Student: The target is human bone morphogenetic protein 3: QWIEPRNCARRYLKVDFADIGWSEWIISPKSFDAYYCSGACQFPMPKSLKPSNHATIQSIVRAVGVVPGIPEPCCVPEKMSSLSILFFDENKNVVLKVYPNMTVESCACR

The starting antibody Fv, numbered sequentially along each chain, is: VH: QVQLVQSGAEVKKPGASVKVSCKASGYSLLLVVVNWMRQAPGQGLEWMGWIQRFLSDTTYADKFQGRVTFTLDTSISTAYMELSRLRSDDTAVYYCARSGRRRSDGKMESIWGQGTLVTVSS VL: DVVMTQSPLSLPVTLGQPASISCRSSQSNDYSYGKTYLHWYLQKPGQSPQLLIYEVSNRASGVPDRFSGSGSGTDFTLKISRVEAEDVGVYYCMQILYSRKTFGQGTKLEIK

Backbone model:
């Protein structure tokens, strides 16, 4: 039975710091929702996949077939947000540090 | 089947430096927190500090601050500990260890290297 | 600054009998914001240490249920309900406080 590939979309991923061995140094948070992007950017690409003009052209050239070996556009993060992490510094002070690009908010074909 | 394989035993003179390597084998340890400990002959375990790959942050135990440096070479999955201005009381087995992390069974696991004997004598 | 004191330092035990090791911290783990990072390790003769108990009372992967941990504040205990020959070695408690690790002096368990 033929199964259609899933379209490019944001997928759920919770990162629990205990699973990667970081829980002992992080005061807060103990986990966060990171998400990730996956899925196909197939021709024809609907606007819901948020293709760039470059991705649209790449998809068309692939579909036409005049150049062999052209891949589909990639499903990648479009908008990302930061995560604030609390931990202890060398002087036993609590430090809040903001790490950009820790959470995927939306995905796009690029 | 992750293992930490450390470099071989070393003999050094007082005042010299030693650099112990700790190579991770198996699949990638991209988010590894590496701890360094030592154990003098007939003595207990002593924590020297840790280093994080993600932030390249280090924490050195107060006793070793200024004499020890931890580094990581992620391209070859290897951690290094360098201890300078060696004294005879630095004679010990030096261990690297990955901080404990949760396995698929929900329980913590911790992995230690086999140890590296460093002898400081004149 | 944190000192972890184990007692006893030497523990001869008859096979099949219970064993108990205590660990006292000079400073409460209250500064760890909701988690008590008190772990127990076993170093068998000629081997690297291995994790036995984590976060006071949880057995690590592969650790038999005859091992149990308990305690709170500054006082913690490791118990072995029935000592077996494979339990010989040195037991260490370790506390993480302010992102720093401190080991106890070790308790050498021997079969008498």
């Amino acid at each position: 039975q033929w199964i259609e590939p899933r379209n490019c979309a944001r997928r759920y991923l919770k990162v629990d710091f205990a699973d990667i061995g970081w829980s002992e140094w992080i005061i807060s948070p103990k986990s966060f929702d990171a998400y990730y992007c996956s899925g196909a950017c197939q021709f024809p690409m609907p606007k819901s996949l948020k293709p760039s003009n470059h991705a649209t052209i790449q998809s068309i050239v692939r579909a036409v077939g005049v150049v062999p070996g052209i891949p589909e556009p990639c499903c990648v993060p479009e908008k990302m947000s930061s995560l604030s992490i609390l931990f202890f510094d060398e002087n036993k002070n609590v430090v809040l540090k903001v790490y950009p690009n820790m959470t995927v908010e939306s995905c796009a074909c690029r | 089947q992750v293992q930490l394989v450390q470099s071989g035993a070393e003999v050094k003179k007082p005042g010299a430096s030693v650099k112990v390597s700790c190579k991770a084998s198996g699949y990638s340890l991209l988010l590894v927190v590496v701890n360094w400990m030592r154990q003098a002959p007939g003595q207990g375990l002593e924590w020297m500090g840790w280093i994080q790959r993600f932030l390249s942050d280090t924490t050195y135990a107060d006793k070793f601050q200024g004499r020890v440096t931890f580094t990581l070479d992620t391209s070859i999955s290897t951690a290094y500990m360098e201890l300078s201005r060696l004294r005879s009381d630095d004679t010990a087995v030096y261990y690297c260890a990955r901080s404990g992390r949760r396995r698929s069974d929900g329980k913590m696991e911790s992995i230690w290297g086999q140890g590296t004997l460093v002898t400081v004598s004149s | 600054d944190v000192v972890m004191t184990q007692s006893p330092l030497s523990l001869p035990v008859t096979l099949g009998q219970p064993a108990s090791i205590s660990c006292r911290s000079s400073q409460s783990n209250d500064y760890s914001y909701g988690k008590t990072y008190l772990h127990w390790y076993l170093q068998k003769p000629g081997q690297s240490p291995q994790l036995l108990i984590y976060e006071v009372s949880n057995r690590a992967s592969g650790v038999p249920d005859r091992f149990s941990g308990s305690g709170s504040g500054t006082d913690f205990t490791l118990k072995i309900s029935r000592v077996e020959a494979e339990d010989v070695g040195v037991y260490y408690c370790m506390q993480i406080l302010y992102s720093r690790k401190t080991f106890g002096q070790g308790t050498k368990l021997e079969i008498k």

Tutor: All structures and outcomes here are predictions rather than measurements, so real binding may differ.

Student: Heavy-chain D57 has no steady contact with the target. What does D57I do?

Tutor: It is predicted to improve binding and becomes the baseline. Isoleucine rests against the target's W25 and F87, aromatic residues that probably suit a hydrocarbon neighbour better than a charged one.

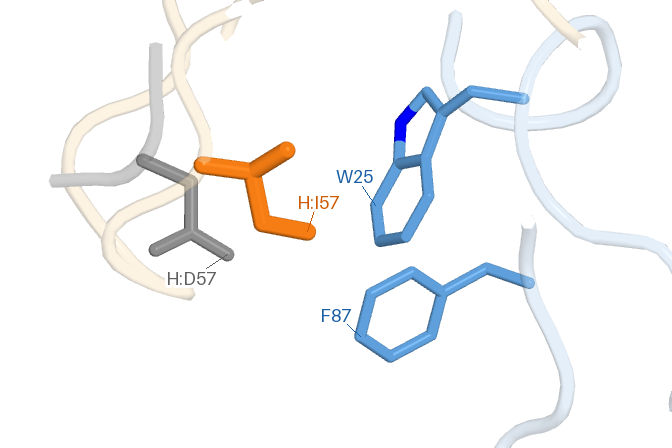
Heavy-chain D57I beside target W25 and F87, with the old side chain gray, the new one orange and target residues blue. These views use one predicted model apiece and draw its polar contacts as dashes; only those that persist from model to model count as bonds in the text.

Student: Heavy-chain L31 lies against target W22 and makes a backbone hydrogen bond to it. What about L31V?

Tutor: Predicted affinity is about the same, so leucine stays. The shorter valine loses the packing but keeps the hydrogen bond, suggesting that this side-chain contact adds little.

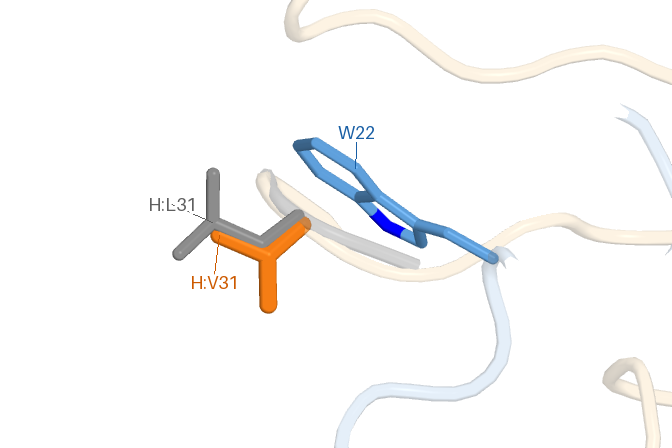
Heavy-chain L31V beside target W22.

Student: Light-chain Y37 touches target E24 and hydrogen-bonds to K30 and the backbone of S23. How does Y37F fare?

Tutor: It scores level with the baseline and is not kept. Phenylalanine contacts the target's S23 and E24, but lacks the hydroxyl for either hydrogen bond. Those bonds appear dispensable.

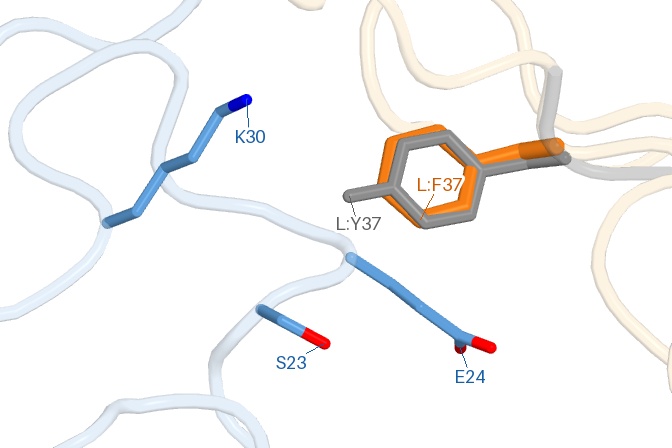
Light-chain Y37F with target S23, E24 and K30.

Student: Heavy-chain Q52 only grazes target W22. What happens with Q52L?

Tutor: Predicted affinity rises, and the swap joins D57I in the baseline. Leucine settles against W22, while heavy-chain V33, F54 and L55 gain contacts with target W25, M102 and I85, respectively. A nonpolar side chain likely fits this greasy patch better than an amide, which gives up bonds to water when buried.

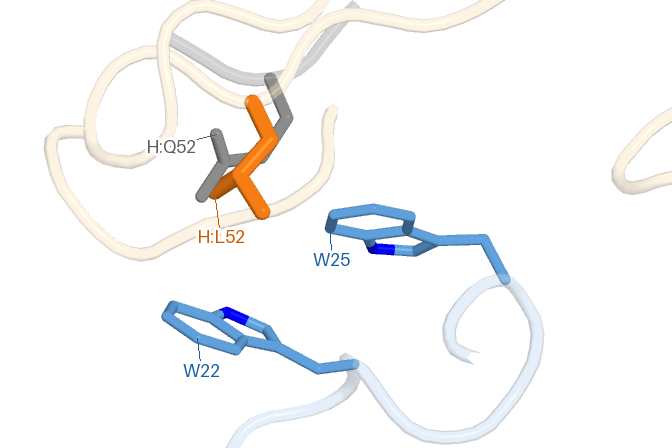
Heavy-chain Q52L with target W22 and W25.

Student: Heavy-chain L55 now touches target W22, I85 and Y99, with a backbone hydrogen bond to Y99. And L55T?

Tutor: That is expected to reduce affinity, so leucine remains. Threonine trades all those contacts for one with target W25. It is probably too short and polar to span the same hydrophobic surface.

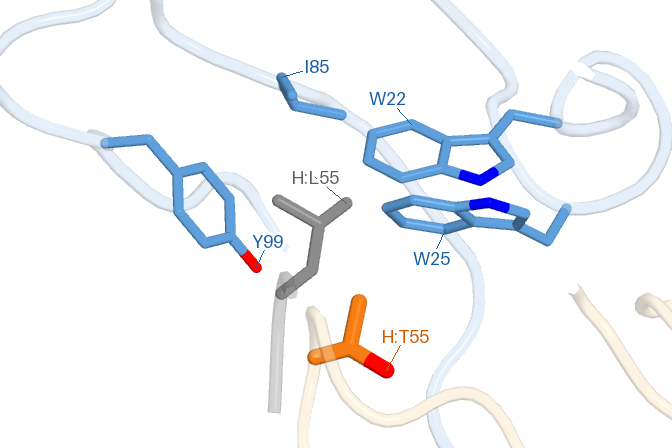
Heavy-chain L55T among target W22, W25, I85 and Y99.

Student: Light-chain Y37 still meets target E24 and the S23 backbone. What if Y37G removes the side chain?

Tutor: Predicted binding hardly changes, and the baseline stands. Glycine makes no lasting contact, but light-chain K35 gains hydrogen bonds to the backbones of target S23 and I26, which may compensate.

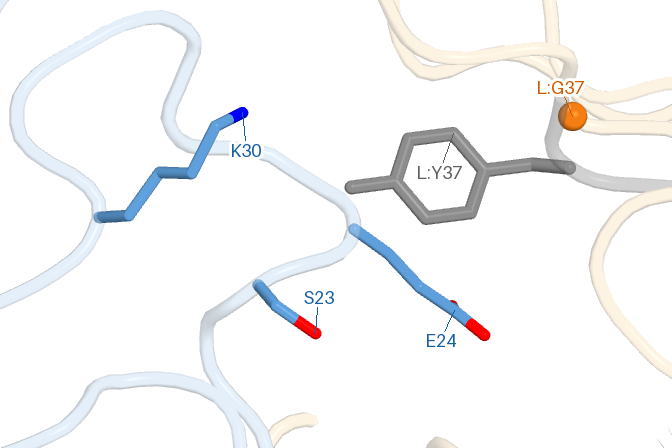
Light-chain Y37G with target S23, E24 and K30.

Student: Heavy-chain M108 just brushes target E24. What comes of M108K?

Tutor: It probably scores below the baseline, so methionine stays. Lysine forms a salt bridge with E24, but heavy-chain R102 loses its own with target D16, and its backbone hydrogen bond moves from target A18 to D19. The new charge pair may come at the cost of unsettling the loop.

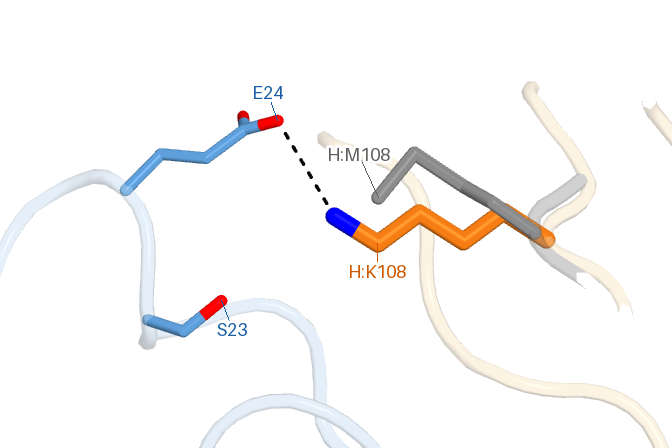
Heavy-chain M108K near target S23 and E24.

Student: Heavy-chain I57 leans on target F87. How does I57F compare?

Tutor: Predicted affinity falls, and isoleucine is retained. Phenylalanine also touches F87, so its contacts alone don't explain the drop. The larger, rigid ring may fit less comfortably.

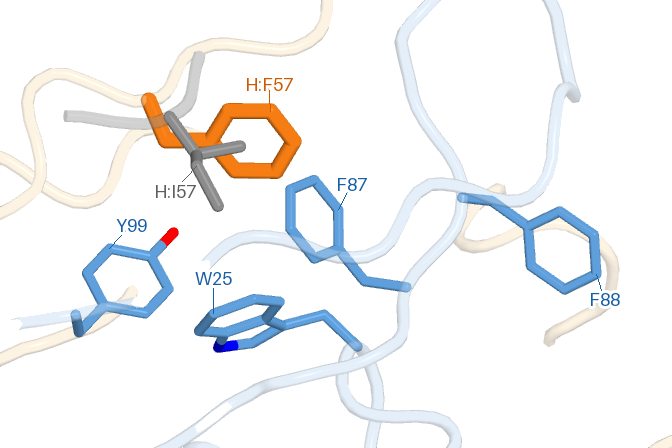
Heavy-chain I57F with target W25, F87, F88 and Y99.

Student: Light-chain R100 hydrogen-bonds to the target's E90 backbone and lies against its K92, another positive residue. What does R100N do?

Tutor: It is predicted to impair binding and is dropped. Asparagine scarcely reaches E90, losing both the hydrogen bond and the K92 contact. That seems to outweigh any relief from separating like charges.

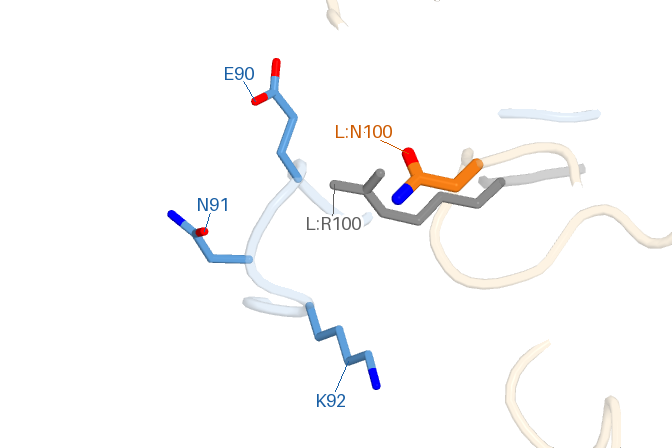
Light-chain R100N beside target E90, N91 and K92.

Student: Back at light-chain Y37, which contacts target S23 and E24, what about Y37T?

Tutor: The variant scores about even with the baseline, so tyrosine stays. Threonine has no stable target contact, and light-chain K35 again picks up the S23 backbone. The ring seems unnecessary here.

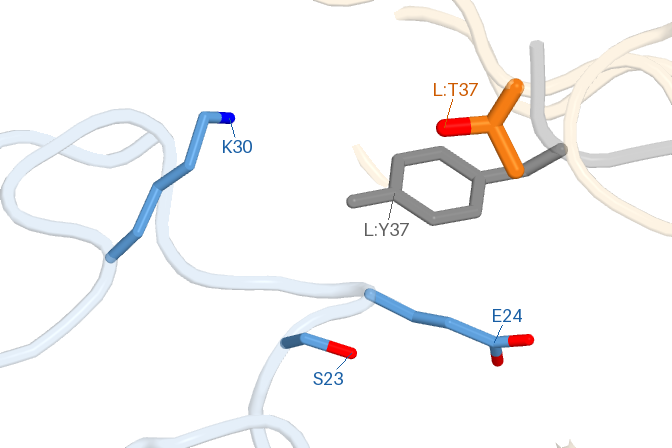
Light-chain Y37T with target S23, E24 and K30.

Student: And light-chain R100W, replacing the arginine that meets target E90 and K92?

Tutor: Affinity is expected to stay much the same, and arginine is kept. Tryptophan loses the E90 hydrogen bond but lies against K92 without repelling it. Taken with the asparagine variant, this suggests that reaching the target matters more here than charge.

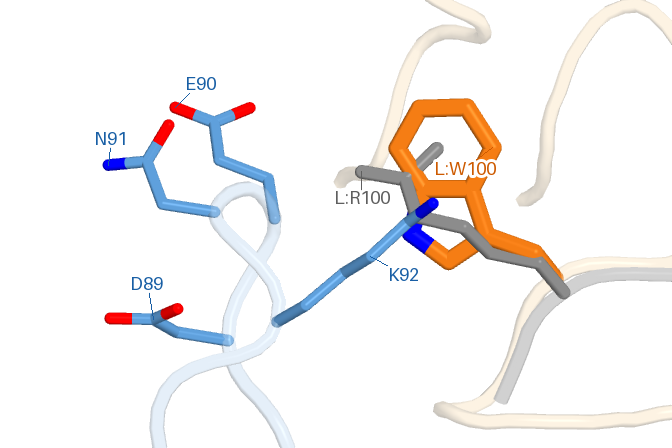
Light-chain R100W beside target D89, E90, N91 and K92.

Student: Heavy-chain I57 sits against target F87. What is the effect of I57R?

Tutor: Predicted affinity holds roughly steady, leaving the baseline as it is. Arginine touches target W25 and F87 and hydrogen-bonds to the F88 backbone. Its flexible hydrocarbon stem may stand in for isoleucine in a way that short aspartate and rigid phenylalanine cannot.

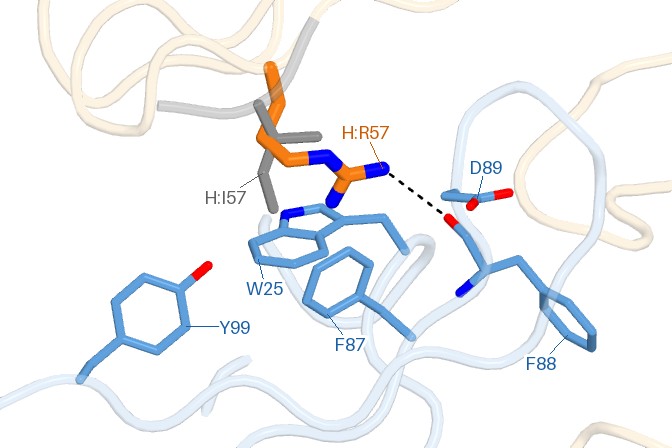
Heavy-chain I57R with target W25, F87, F88, D89 and Y99.

Student: Heavy-chain L52 rests on target W22. How does L52E turn out?

Tutor: It scores far below the baseline and is discarded. Glutamate contacts target W25 instead, and W22 also loses its hydrogen bond with heavy-chain L31 and its contact with heavy-chain L55. Burying a negative charge beside two tryptophans is likely costly and may displace the neighbours.

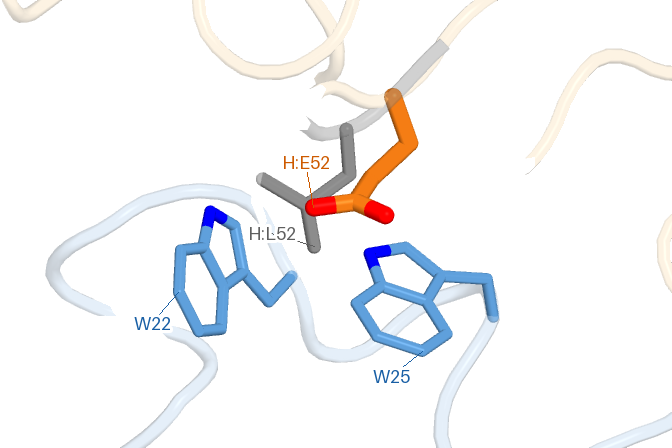
Heavy-chain L52E with target W22 and W25.

Student: Heavy-chain L31 has its packing and backbone hydrogen bond with target W22. What about L31I?

Tutor: No real change in binding is predicted, so leucine stays. Isoleucine preserves both interactions, as one might expect from such a similar side chain.

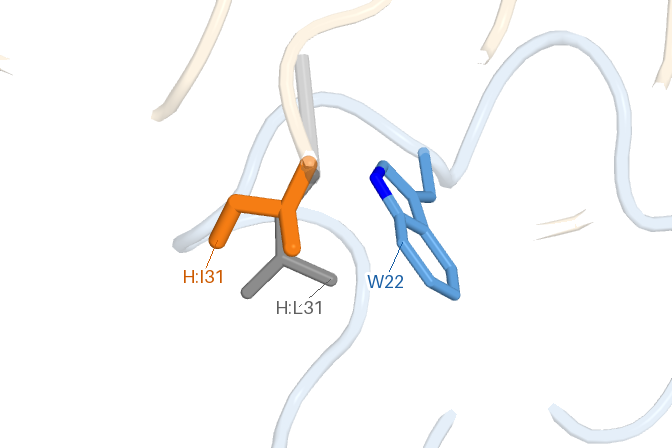
Heavy-chain L31I beside target W22.

Student: Heavy-chain S99 makes only glancing contact with target G21 and E24. What does S99T do?

Tutor: It is expected to enhance affinity and enters the baseline. Threonine itself only skims G21, while heavy-chain R101 gains a contact with that glycine. The added methyl may steady the loop, but the contacts offer no clear explanation.

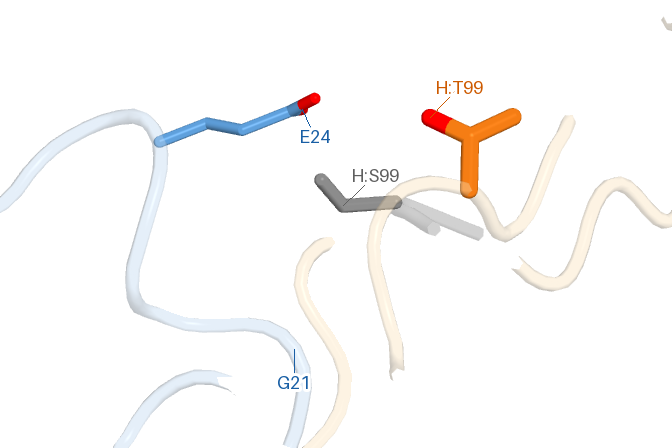
Heavy-chain S99T near target G21 and E24.

Student: Which design is best overall?

Tutor: The one carrying heavy-chain D57I, Q52L and S99T. It scores far above the start, and its interface is predicted with confidence: VH: QVQLVQSGAEVKKPGASVKVSCKASGYSLLLVVVNWMRQAPGQGLEWMGWILRFLSITTYADKFQGRVTFTLDTSISTAYMELSRLRSDDTAVYYCARTGRRRSDGKMESIWGQGTLVTVSS VL: DVVMTQSPLSLPVTLGQPASISCRSSQSNDYSYGKTYLHWYLQKPGQSPQLLIYEVSNRASGVPDRFSGSGSGTDFTLKISRVEAEDVGVYYCMQILYSRKTFGQGTKLEIK

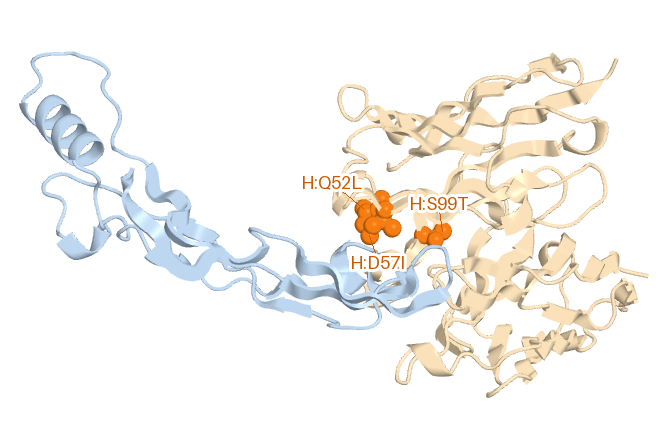
The final complex, with the target pale blue, the binder pale orange and the changed side chains as orange spheres.

Student: So what does this target want from a binder?

Tutor: The predictions favor nonpolar cover for its W22, W25, F87 and Y99, supplied by heavy-chain W50, L52, F54, L55 and I57. Leucine does best among the residues tried at heavy-chain 52 and 55, isoleucine or arginine at 57, and threonine at 99.

Around that patch, heavy-chain R102 pairs with target D16 and D19, and light-chain H39 hydrogen-bonds to target E24, though no swap tests either directly. Light-chain 100 seems to need a side chain large enough to reach target E90 or K92. Light-chain 37 tolerates very different residues, and heavy-chain 31 accepts any of the three branched hydrocarbons.

The predictions argue most strongly against glutamate at heavy-chain 52. They also disfavor aspartate or phenylalanine at heavy-chain 57, small polar residues at heavy-chain 55 and light-chain 100, and probably lysine at heavy-chain 108, despite its salt bridge.